Q: The target is the phytocyanin domain of Arabidopsis thaliana early nodulin-like protein 6: TEFEAGGENGWIIPQSSNQSDIFNQWASKNRFKVGDTIRFKYKKDSVLVVTEDEYKKCQTTKPELYSNHDDTVFKLDRPGLFYFISGVSGHCEQGQKMIIKVME

The starting antibody Fv, numbered sequentially along each chain, is: VH: QVQLVQSGAEVKKPGASVKVSCKASGYTFTRYNINWMRQAPGQGLEWMGWIHVRYLGITYADKFQGRVTFTLDTSISTAYMELSRLRSDDTAVYYCARLVYDRPTGYYVDIWGQGTLVTVSS VL: DVVMTQSPLSLPVTLGQPASISCRSSQSVDDKNAAASLHWYLQKPGQSPQLLIYEISNRFSGVPDRFSGSGSGTDFTLKISRVEAEDVGVYYCMQVYLAQFTFGQGTKLEIK

Predicted starting complex, target first:
Amino acid sequence: TEFEAGGENGWIIPQSSNQSDIFNQWASKNRFKVGDTIRFKYKKDSVLVVTEDEYKKCQTTKPELYSNHDDTVFKLDRPGLFYFISGVSGHCEQGQKMIIKVME
Amino acid sequence: QVQLVQSGAEVKKPGASVKVSCKASGYTFTRYNINWMRQAPGQGLEWMGWIHVRYLGITYADKFQGRVTFTLDTSISTAYMELSRLRSDDTAVYYCARLVYDRPTGYYVDIWGQGTLVTVSS
Amino acid sequence: DVVMTQSPLSLPVTLGQPASISCRSSQSVDDKNAAASLHWYLQKPGQSPQLLIYEISNRFSGVPDRFSGSGSGTDFTLKISRVEAEDVGVYYCMQVYLAQFTFGQGTKLEIK
Repeated sequence: TEFEAGGENGWIIPQSSNQSDIFNQWASKNRFKVGDTIRFKYKKDSVLVVTEDEYKKCQTTKPELYSNHDDTVFKLDRPGLFYFISGVSGHCEQGQKMIIKVME
Repeated sequence: QVQLVQSGAEVKKPGASVKVSCKASGYTFTRYNINWMRQAPGQGLEWMGWIHVRYLGITYADKFQGRVTFTLDTSISTAYMELSRLRSDDTAVYYCARLVYDRPTGYYVDIWGQGTLVTVSS
Repeated sequence: DVVMTQSPLSLPVTLGQPASISCRSSQSVDDKNAAASLHWYLQKPGQSPQLLIYEISNRFSGVPDRFSGSGSGTDFTLKISRVEAEDVGVYYCMQVYLAQFTFGQGTKLEIK
């Protein structure tokens, strides 16, 4: 199954402080299994895969994945947690970040 | 032995496309990524982008976005680079290379293919 | 955009003498919030480039200890303590920043 991160609104910096958790709220409404894909749609932005510590600190220094071509399909190829952030300055800190838990 | 073997030289006309293949051997293909670079005759190296083989994410260099496509066939451990709307200044040797990611070091390229000369002339 | 500037671009050296190549980046490698790594490659005549030094100062497997790298911030140096005939070629520095790659212009080392 392919899921679009953030639904129809896509992968964008949250529009207000009370929306800072919208991506994790979106993630909680779905169940993810090994073999599913997450699709990130964005403009002038990026998707990074990072560690838990980097996620908490919004650190972009050594990401396992960096993608910047407006439409990123990421394969969930193992069970456990994946940590996604935006690499654009300020975006992660304002809530453009997401944790995906993959079953199996 | 770790090896990247590229497809042979190509001659193309302006406006055409070229697809260069890069076959990996001697290592587990899905544990490493593939970087693409080129070198015009007598010039230095120029980065084109890379593809994450396991997660399928792609980073394109800004200069090539819209003209280059990276794809994979993991069943034969092969990566592909396709460059469209060729111009004479796209004449270059094109390289694939194995991209290593290691948390302490970050990214670096360790093994290069032999290169593929693409000549664009009318 | 990261810009990498090498000097010199041409480096004639007498066999057995030391050589030094400078690389300057527009983007600091030491910034803890920036993903930056600095590497050195050698392209021998007629060959593909090969990795010499990764992460500023670590010699890659099989690289002789006469090669060393150093630097911090925006300024980096590759040194060869005693140049041998097999060292002829073009040397490139390359910075990785936000998983994007930038090569210097290259330094052509020749035996004079």

A: All structures and binding effects here are predicted from computer models, not measured.

Q: What verdict would you give heavy-chain Arg103 to Glu with light-chain Ala34 to Asn and Ala35 to Leu?

A: Favourable; predicted binding goes up, and this becomes the working design. In CDR-H3, Arg103 gives up a salt bridge to target Glu54 and a hydrogen bond to the backbone of target Lys62. All three new residues only graze the target, but light-chain Tyr97 and Leu98 now engage target Thr61. The gain may be indirect, and no single change can take the credit.

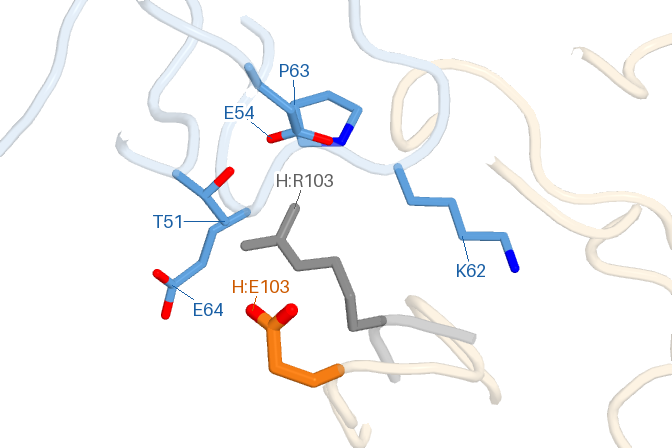
Heavy-chain Arg103 (gray) to Glu (orange), with target Thr51, Glu54, Lys62, Pro63 and Glu64 in blue. Throughout, dashed lines are the polar contacts of just the one model drawn; the text goes by what most predictions agree on, which may be fewer bonds.

Q: What's the verdict on heavy-chain Arg54 to Tyr and Pro104 to Gln?

A: Unfavourable, with far weaker predicted binding and no reliable docking. Tyrosine cannot keep Arg54's salt bridge to target Asp77, and losing proline may loosen the loop whose backbone bonds to target Lys62.

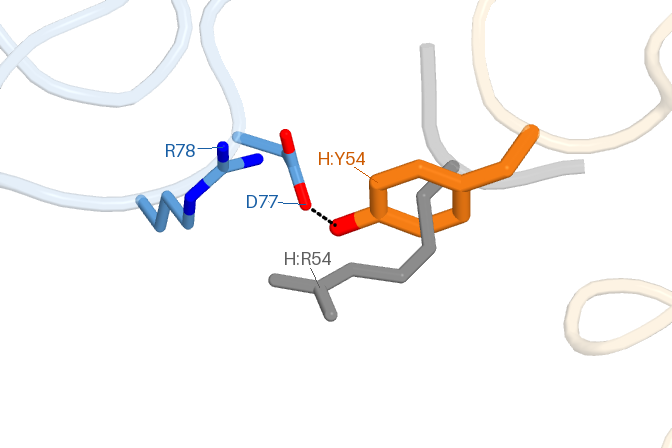
Heavy-chain Arg54 to Tyr, with target Asp77 and Arg78.

Q: Claim: light-chain Ala36 to Glu binds better than the working design. Agree or disagree?

A: Disagree; it is predicted to bind far worse, and its placement is uncertain. Ala36 has no lasting target contact, so contacts don't explain this. Perhaps CDR-L1 cannot house a larger, charged residue there.

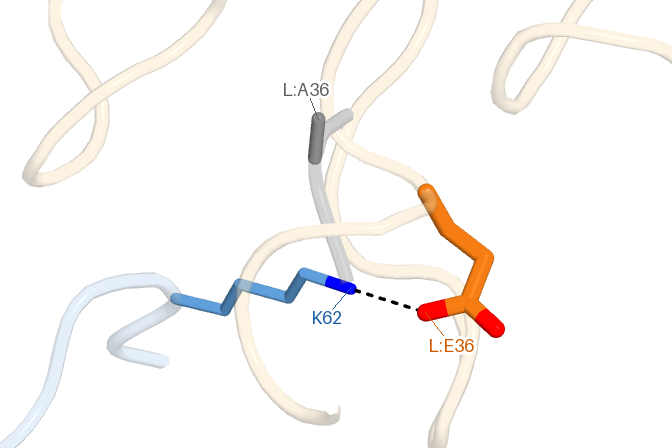
Light-chain Ala36 to Glu, with target Lys62.

Q: Is heavy-chain Gly106 to Asp likely to make the antibody stickier?

A: No, it is predicted to be much less sticky, with no settled binding mode. Gly106 brushes target Lys62, so an acid looks attractive, but CDR-H3 may need glycine's small size or backbone freedom.

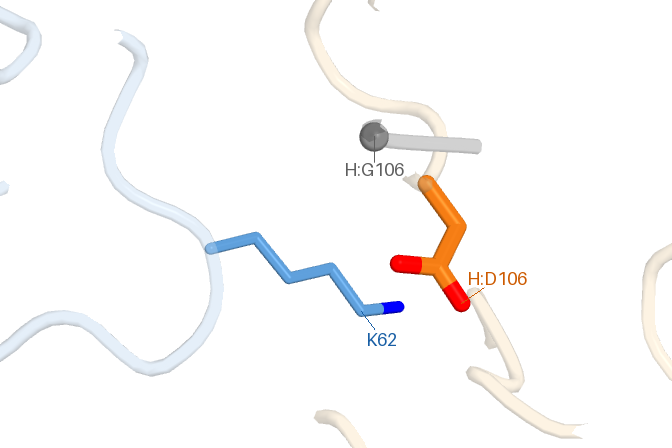
Heavy-chain Gly106 to Asp, with target Lys62.

Q: Would heavy-chain His52 to Asn, Tyr55 to Arg and Glu103 back to Arg help or hurt?

A: Hurt badly, in a prediction that yields no trustworthy complex. In CDR-H2, Tyr55 lies against target Glu64, Phe74, Asp77 and Phe82. A positive charge may suit that partly greasy patch poorly, though the other changes could contribute.

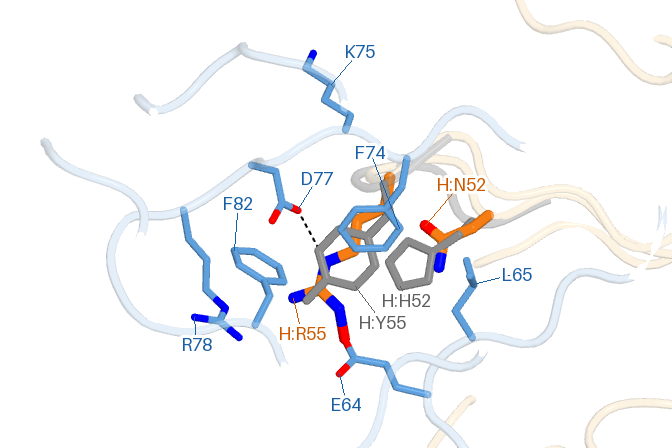
Heavy-chain Tyr55 to Arg and His52 to Asn, with target residues including Glu64, Phe74, Asp77 and Phe82.

Q: What verdict would you give heavy-chain Gly57 to Leu with light-chain Asn33 to Tyr?

A: Favourable; modelled binding goes up, making this the working design. Where glycine hardly reached the target, leucine presses against its Leu65, Ser67 and Phe74. Asn33 had no stable contact, while tyrosine rests on target Gln59 and Glu93 and hydrogen-bonds to the latter. Both plausibly help by covering unused surface.

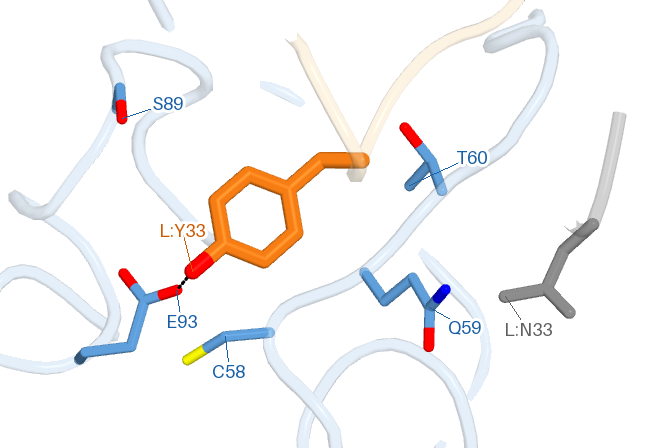
Light-chain Asn33 to Tyr, the old binder laid onto the new pose, with target residues including Gln59 and Glu93.

Q: What's the verdict on heavy-chain Arg54 to His and Gly106 to Glu, plus light-chain Asn34 to Leu?

A: Unfavourable, with far weaker computed binding and no dependable pose. The mutant removes the side chains that form a salt bridge with target Asp77 and a hydrogen bond with target Thr60. It also replaces Gly106, where an acid alone was already damaging.

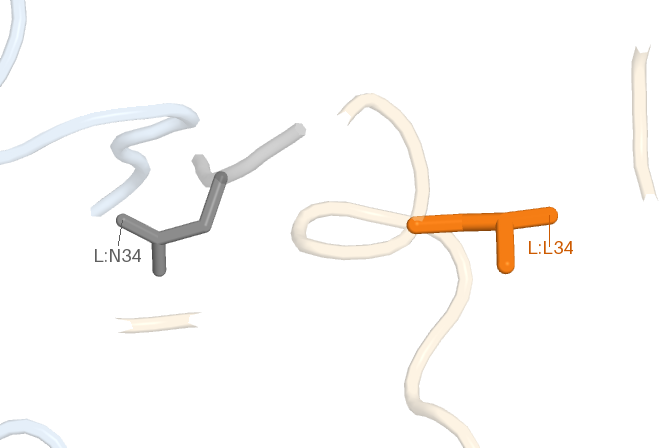
Light-chain Asn34 to Leu, the old binder laid onto the new pose, with no target residue near enough to draw.

Q: Claim: light-chain Leu35 to Tyr, Ser37 to Asp and Gln100 to Leu beat the working design. Agree?

A: Disagree; predicted binding is slightly worse. Tyr35 keeps leucine's contacts with target Thr61 and Lys62. Asp37 turns a hydrogen bond to that lysine into a salt bridge, and Leu100 trades a hydrogen bond to target Tyr66 for packing. The contacts don't explain the dip, though a salt bridge may not repay the cost of shedding water.

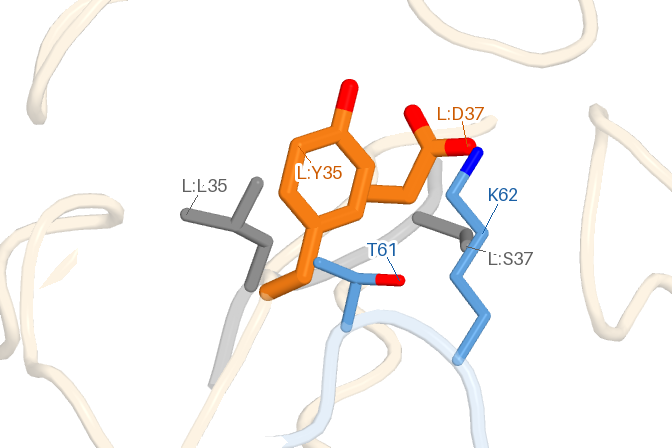
Light-chain Leu35 to Tyr and Ser37 to Asp, with target Thr61 and Lys62.

Q: Is heavy-chain Ile58 to Lys likely to make it stickier?

A: No, predicted binding is about unchanged, so isoleucine stays. Lysine keeps the backbone hydrogen bond to target Ser67 and adds one to target Asn68, but loses packing on target His69. Bonding through the backbone may explain the tolerance.

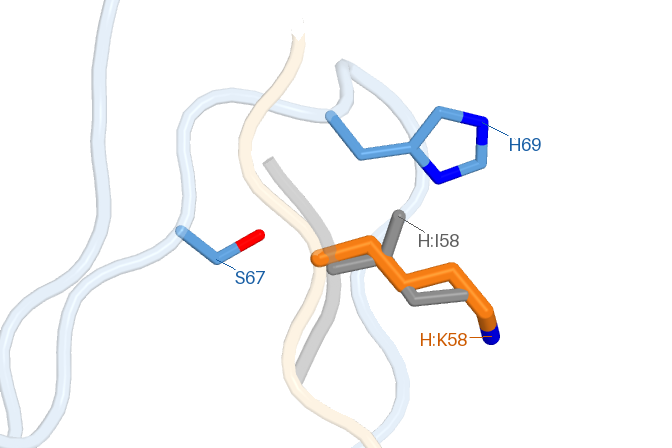
Heavy-chain Ile58 to Lys, with target Ser67 and His69.

Q: Would heavy-chain Trp50 to Asn and Tyr107 to Gln, with light-chain Tyr33 to Trp, help or hurt?

A: Hurt greatly, by prediction, leaving the docking unresolved. Tyr107 lies on target Glu64 and bonds to its backbone, while Tyr33 bonds to target Glu93. Trp50 makes little contact but may support neighbouring loops. Any of these losses could matter.

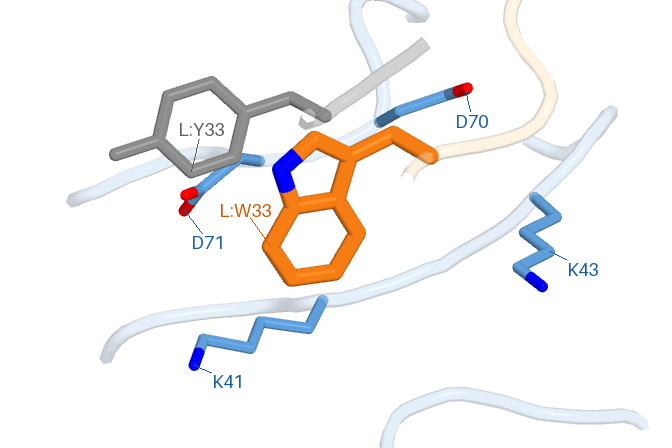
Light-chain Tyr33 to Trp, the old binder laid onto the new pose, with target Lys41, Lys43, Asp70 and Asp71.

Q: What verdict would you give heavy-chain His52 to Met, Pro104 to Leu and Thr105 to Asn?

A: Unfavourable; predicted binding drops sharply, with no convincing complex. Methionine cannot reproduce His52's hydrogen bond to target Glu64. Pro104 and Thr105 hold target Lys62 through their backbone, whose shape the new residues may disturb.

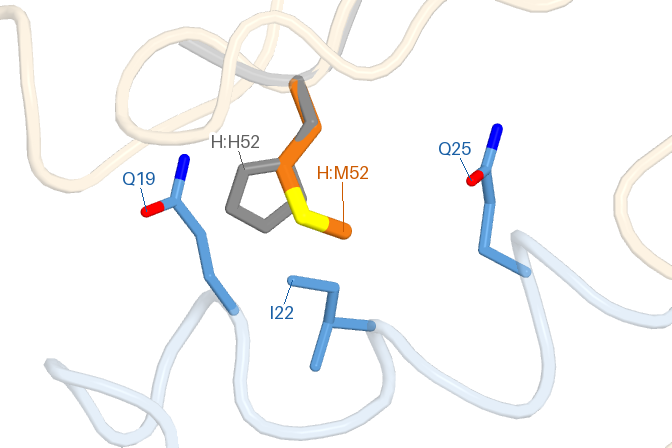
Heavy-chain His52 to Met, the old binder laid onto the new pose, with target Gln19, Ile22 and Gln25.

Q: What's the verdict on light-chain Tyr33 back to Asn and Asn34 to Ile?

A: Unfavourable, with much weaker modelled binding. Position 33 exchanges its hold on target Gln59 and Glu93 for a backbone bond to target Thr60. Ile34 leans on that threonine without asparagine's hydrogen bond. Heavy-chain contacts with target Lys62, Pro63 and Phe74 also go, suggesting that CDR-L1 helps seat the whole antibody.

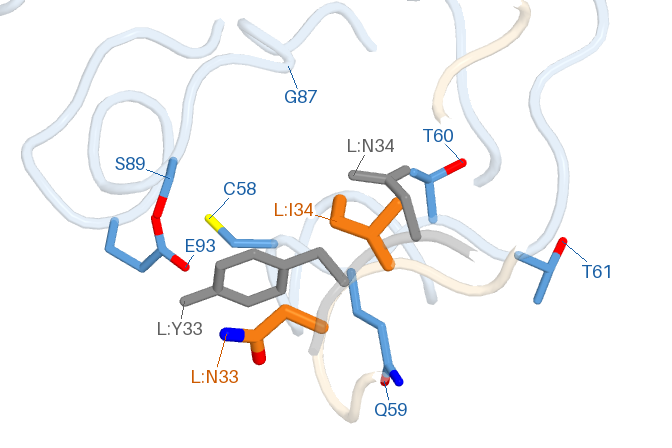
Light-chain Tyr33 to Asn and Asn34 to Ile, with target residues including Gln59, Thr60 and Glu93.

Q: Claim: heavy-chain Tyr55 to Lys with Tyr107 to Val is a better binder. Agree or disagree?

A: Disagree; it is expected to bind far worse and cannot be placed reliably. One lost ring covered target Leu65, Phe74 and Asp77, the other target Glu64. Lysine again brings positive charge to position 55, and valine's short side chain cannot hydrogen-bond. Either may be responsible.

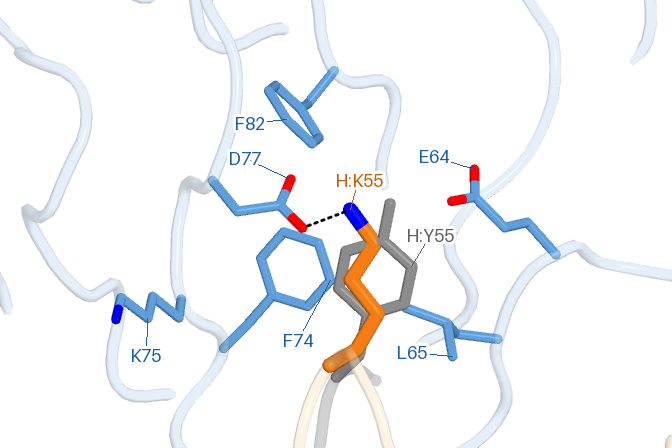
Heavy-chain Tyr55 to Lys, with target residues including Leu65, Phe74 and Asp77.

Q: Are heavy-chain Ile58 to Ser and Thr105 to Gly likely to make it stickier?

A: No, far less sticky in the prediction, with no clear pose. Both original residues bond through their backbone, to target Ser67 and Lys62 respectively, and Ile58 also touches target His69. Smaller residues may sacrifice packing or leave the loops too mobile.

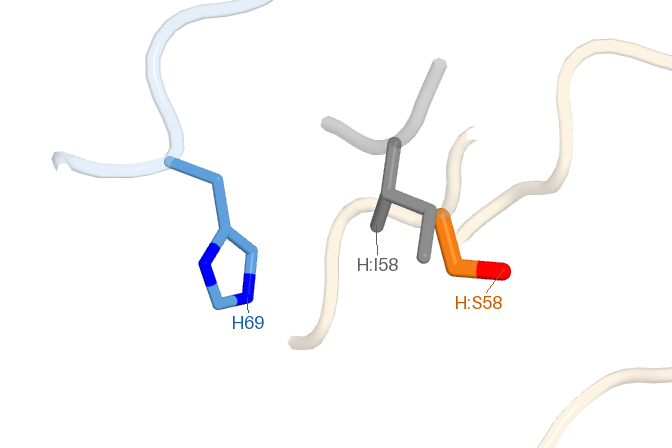
Heavy-chain Ile58 to Ser, with target His69.

Q: Would heavy-chain Tyr55 to Gln, with light-chain Asn34 to Gly and Ala99 to Gly, help or hurt?

A: Neither, really; predicted binding is about level, and the working design stands. Gln55 still meets target Phe74 and hydrogen-bonds to target Asp77 and the Lys75 backbone. The glycines give up a bond to target Thr60 and packing on target Tyr66, while light-chain Asp31 gains a salt bridge to target Lys62. Gains and losses may cancel, but position 55 apparently can do without a ring.

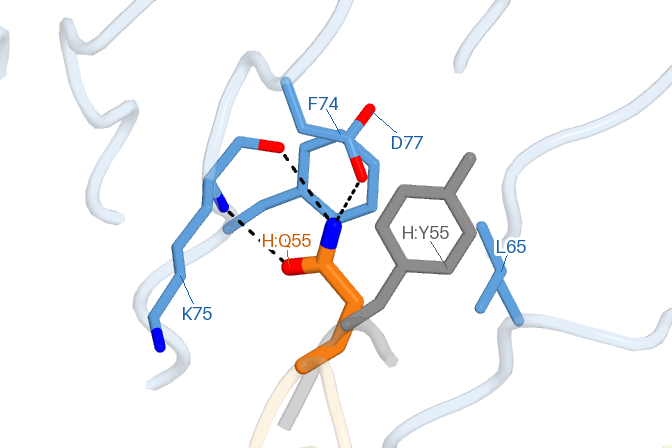
Heavy-chain Tyr55 to Gln, with target Leu65, Phe74, Lys75 and Asp77.

Q: What verdict would you give heavy-chain Leu57 to Met?

A: Favourable; predicted binding goes up, and this becomes the working design. Methionine keeps target Leu65, Ser67 and Phe74 and also reaches target Val47, Val49, Tyr66 and Thr72. Its longer, unbranched side chain probably fits these largely hydrophobic strands better. This lone change wins even though light-chain Tyr33 lets go of target Glu93.

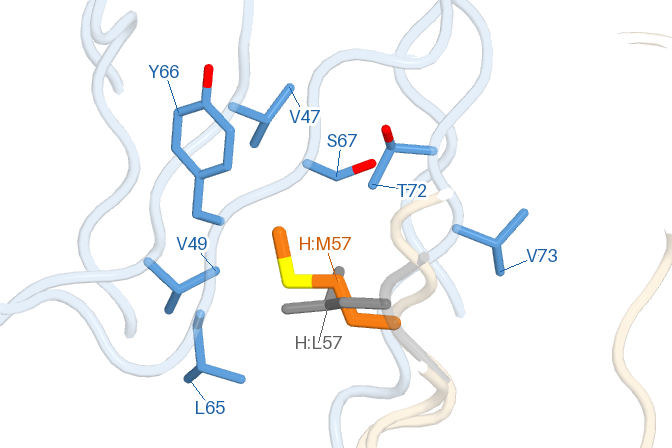
Heavy-chain Leu57 to Met, with target residues including Val47, Val49, Leu65 and Thr72.

Q: What's the verdict on heavy-chain Gly106 to Trp with light-chain Ser37 to Trp and Ala99 to Leu?

A: Unfavourable, with far weaker predicted binding and no credible docking. Ser37 hydrogen-bonds to target Lys62, Gly106 sits beside that lysine, and Ala99 skims target Pro63 and Tyr66. Enlarging all three probably crowds the interface.

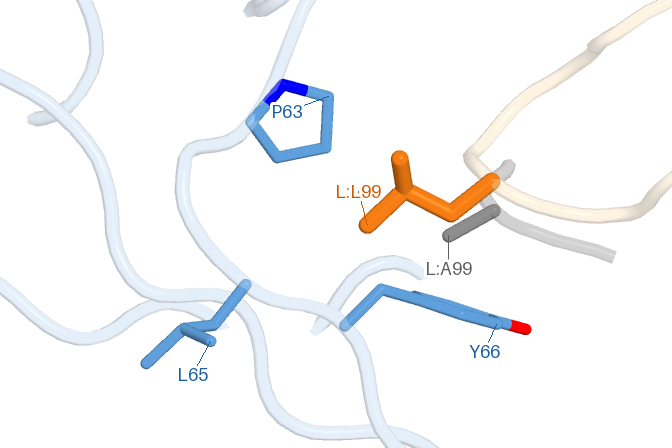
Light-chain Ala99 to Leu, with target Pro63, Leu65 and Tyr66.

Q: Claim: heavy-chain His52 to Arg with light-chain Gln100 to Trp binds better. Agree or disagree?

A: Disagree; computed binding is far worse, and the pose is uncertain. His52 fits against target Glu64 and Leu65, and Gln100 against target Tyr66. Arginine near an acid and tryptophan near a ring sound complementary, but either may be too large.

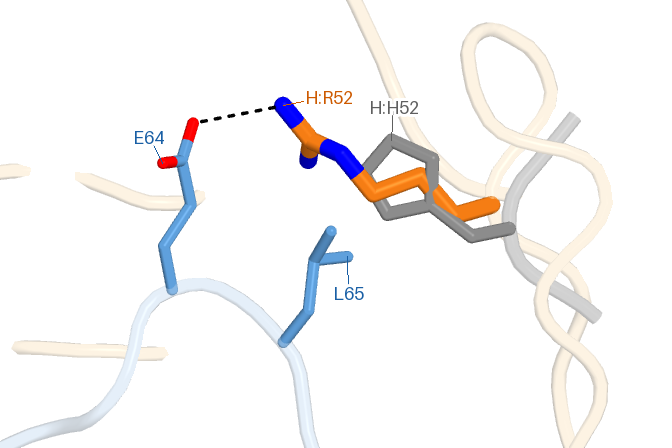
Heavy-chain His52 to Arg, with target Glu64 and Leu65.

Q: Which design comes out best?

A: The one carrying heavy-chain Met57 and Glu103 with light-chain Tyr33, Asn34 and Leu35. It has a confidently modelled interface and is predicted to bind far better than the start: VH: QVQLVQSGAEVKKPGASVKVSCKASGYTFTRYNINWMRQAPGQGLEWMGWIHVRYLMITYADKFQGRVTFTLDTSISTAYMELSRLRSDDTAVYYCARLVYDEPTGYYVDIWGQGTLVTVSS VL: DVVMTQSPLSLPVTLGQPASISCRSSQSVDDKYNLASLHWYLQKPGQSPQLLIYEISNRFSGVPDRFSGSGSGTDFTLKISRVEAEDVGVYYCMQVYLAQFTFGQGTKLEIK

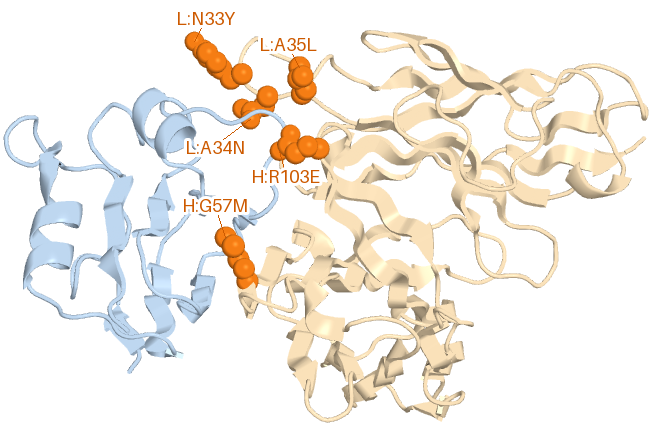
The final complex, target pale blue and binder pale orange, with side chains that differ from the start as orange spheres.

Q: What does this target want from a binder?

A: The predictions favour a long, flexible hydrophobic residue at heavy-chain 57, reaching the target's strands around Val47, Leu65 and Phe74. Nearby, they favour keeping heavy-chain His52 and Tyr107 on target Glu64, Arg54 by target Asp77, and an uncharged residue that packs, such as tyrosine, at heavy-chain 55.

The target loop from Gln59 to Lys62 is held by light-chain Tyr33 and Leu35, the small polar light-chain Asn34 and Ser37, a salt bridge from light-chain Glu55, and the CDR-H3 backbone. The clearest things to avoid are acids replacing heavy-chain Gly106 or light-chain Ala36. Combined changes also argue, less certainly, against positive charge at heavy-chain 55, replacing heavy-chain Pro104 or Thr105, and putting bulky residues at the small positions around target Lys62.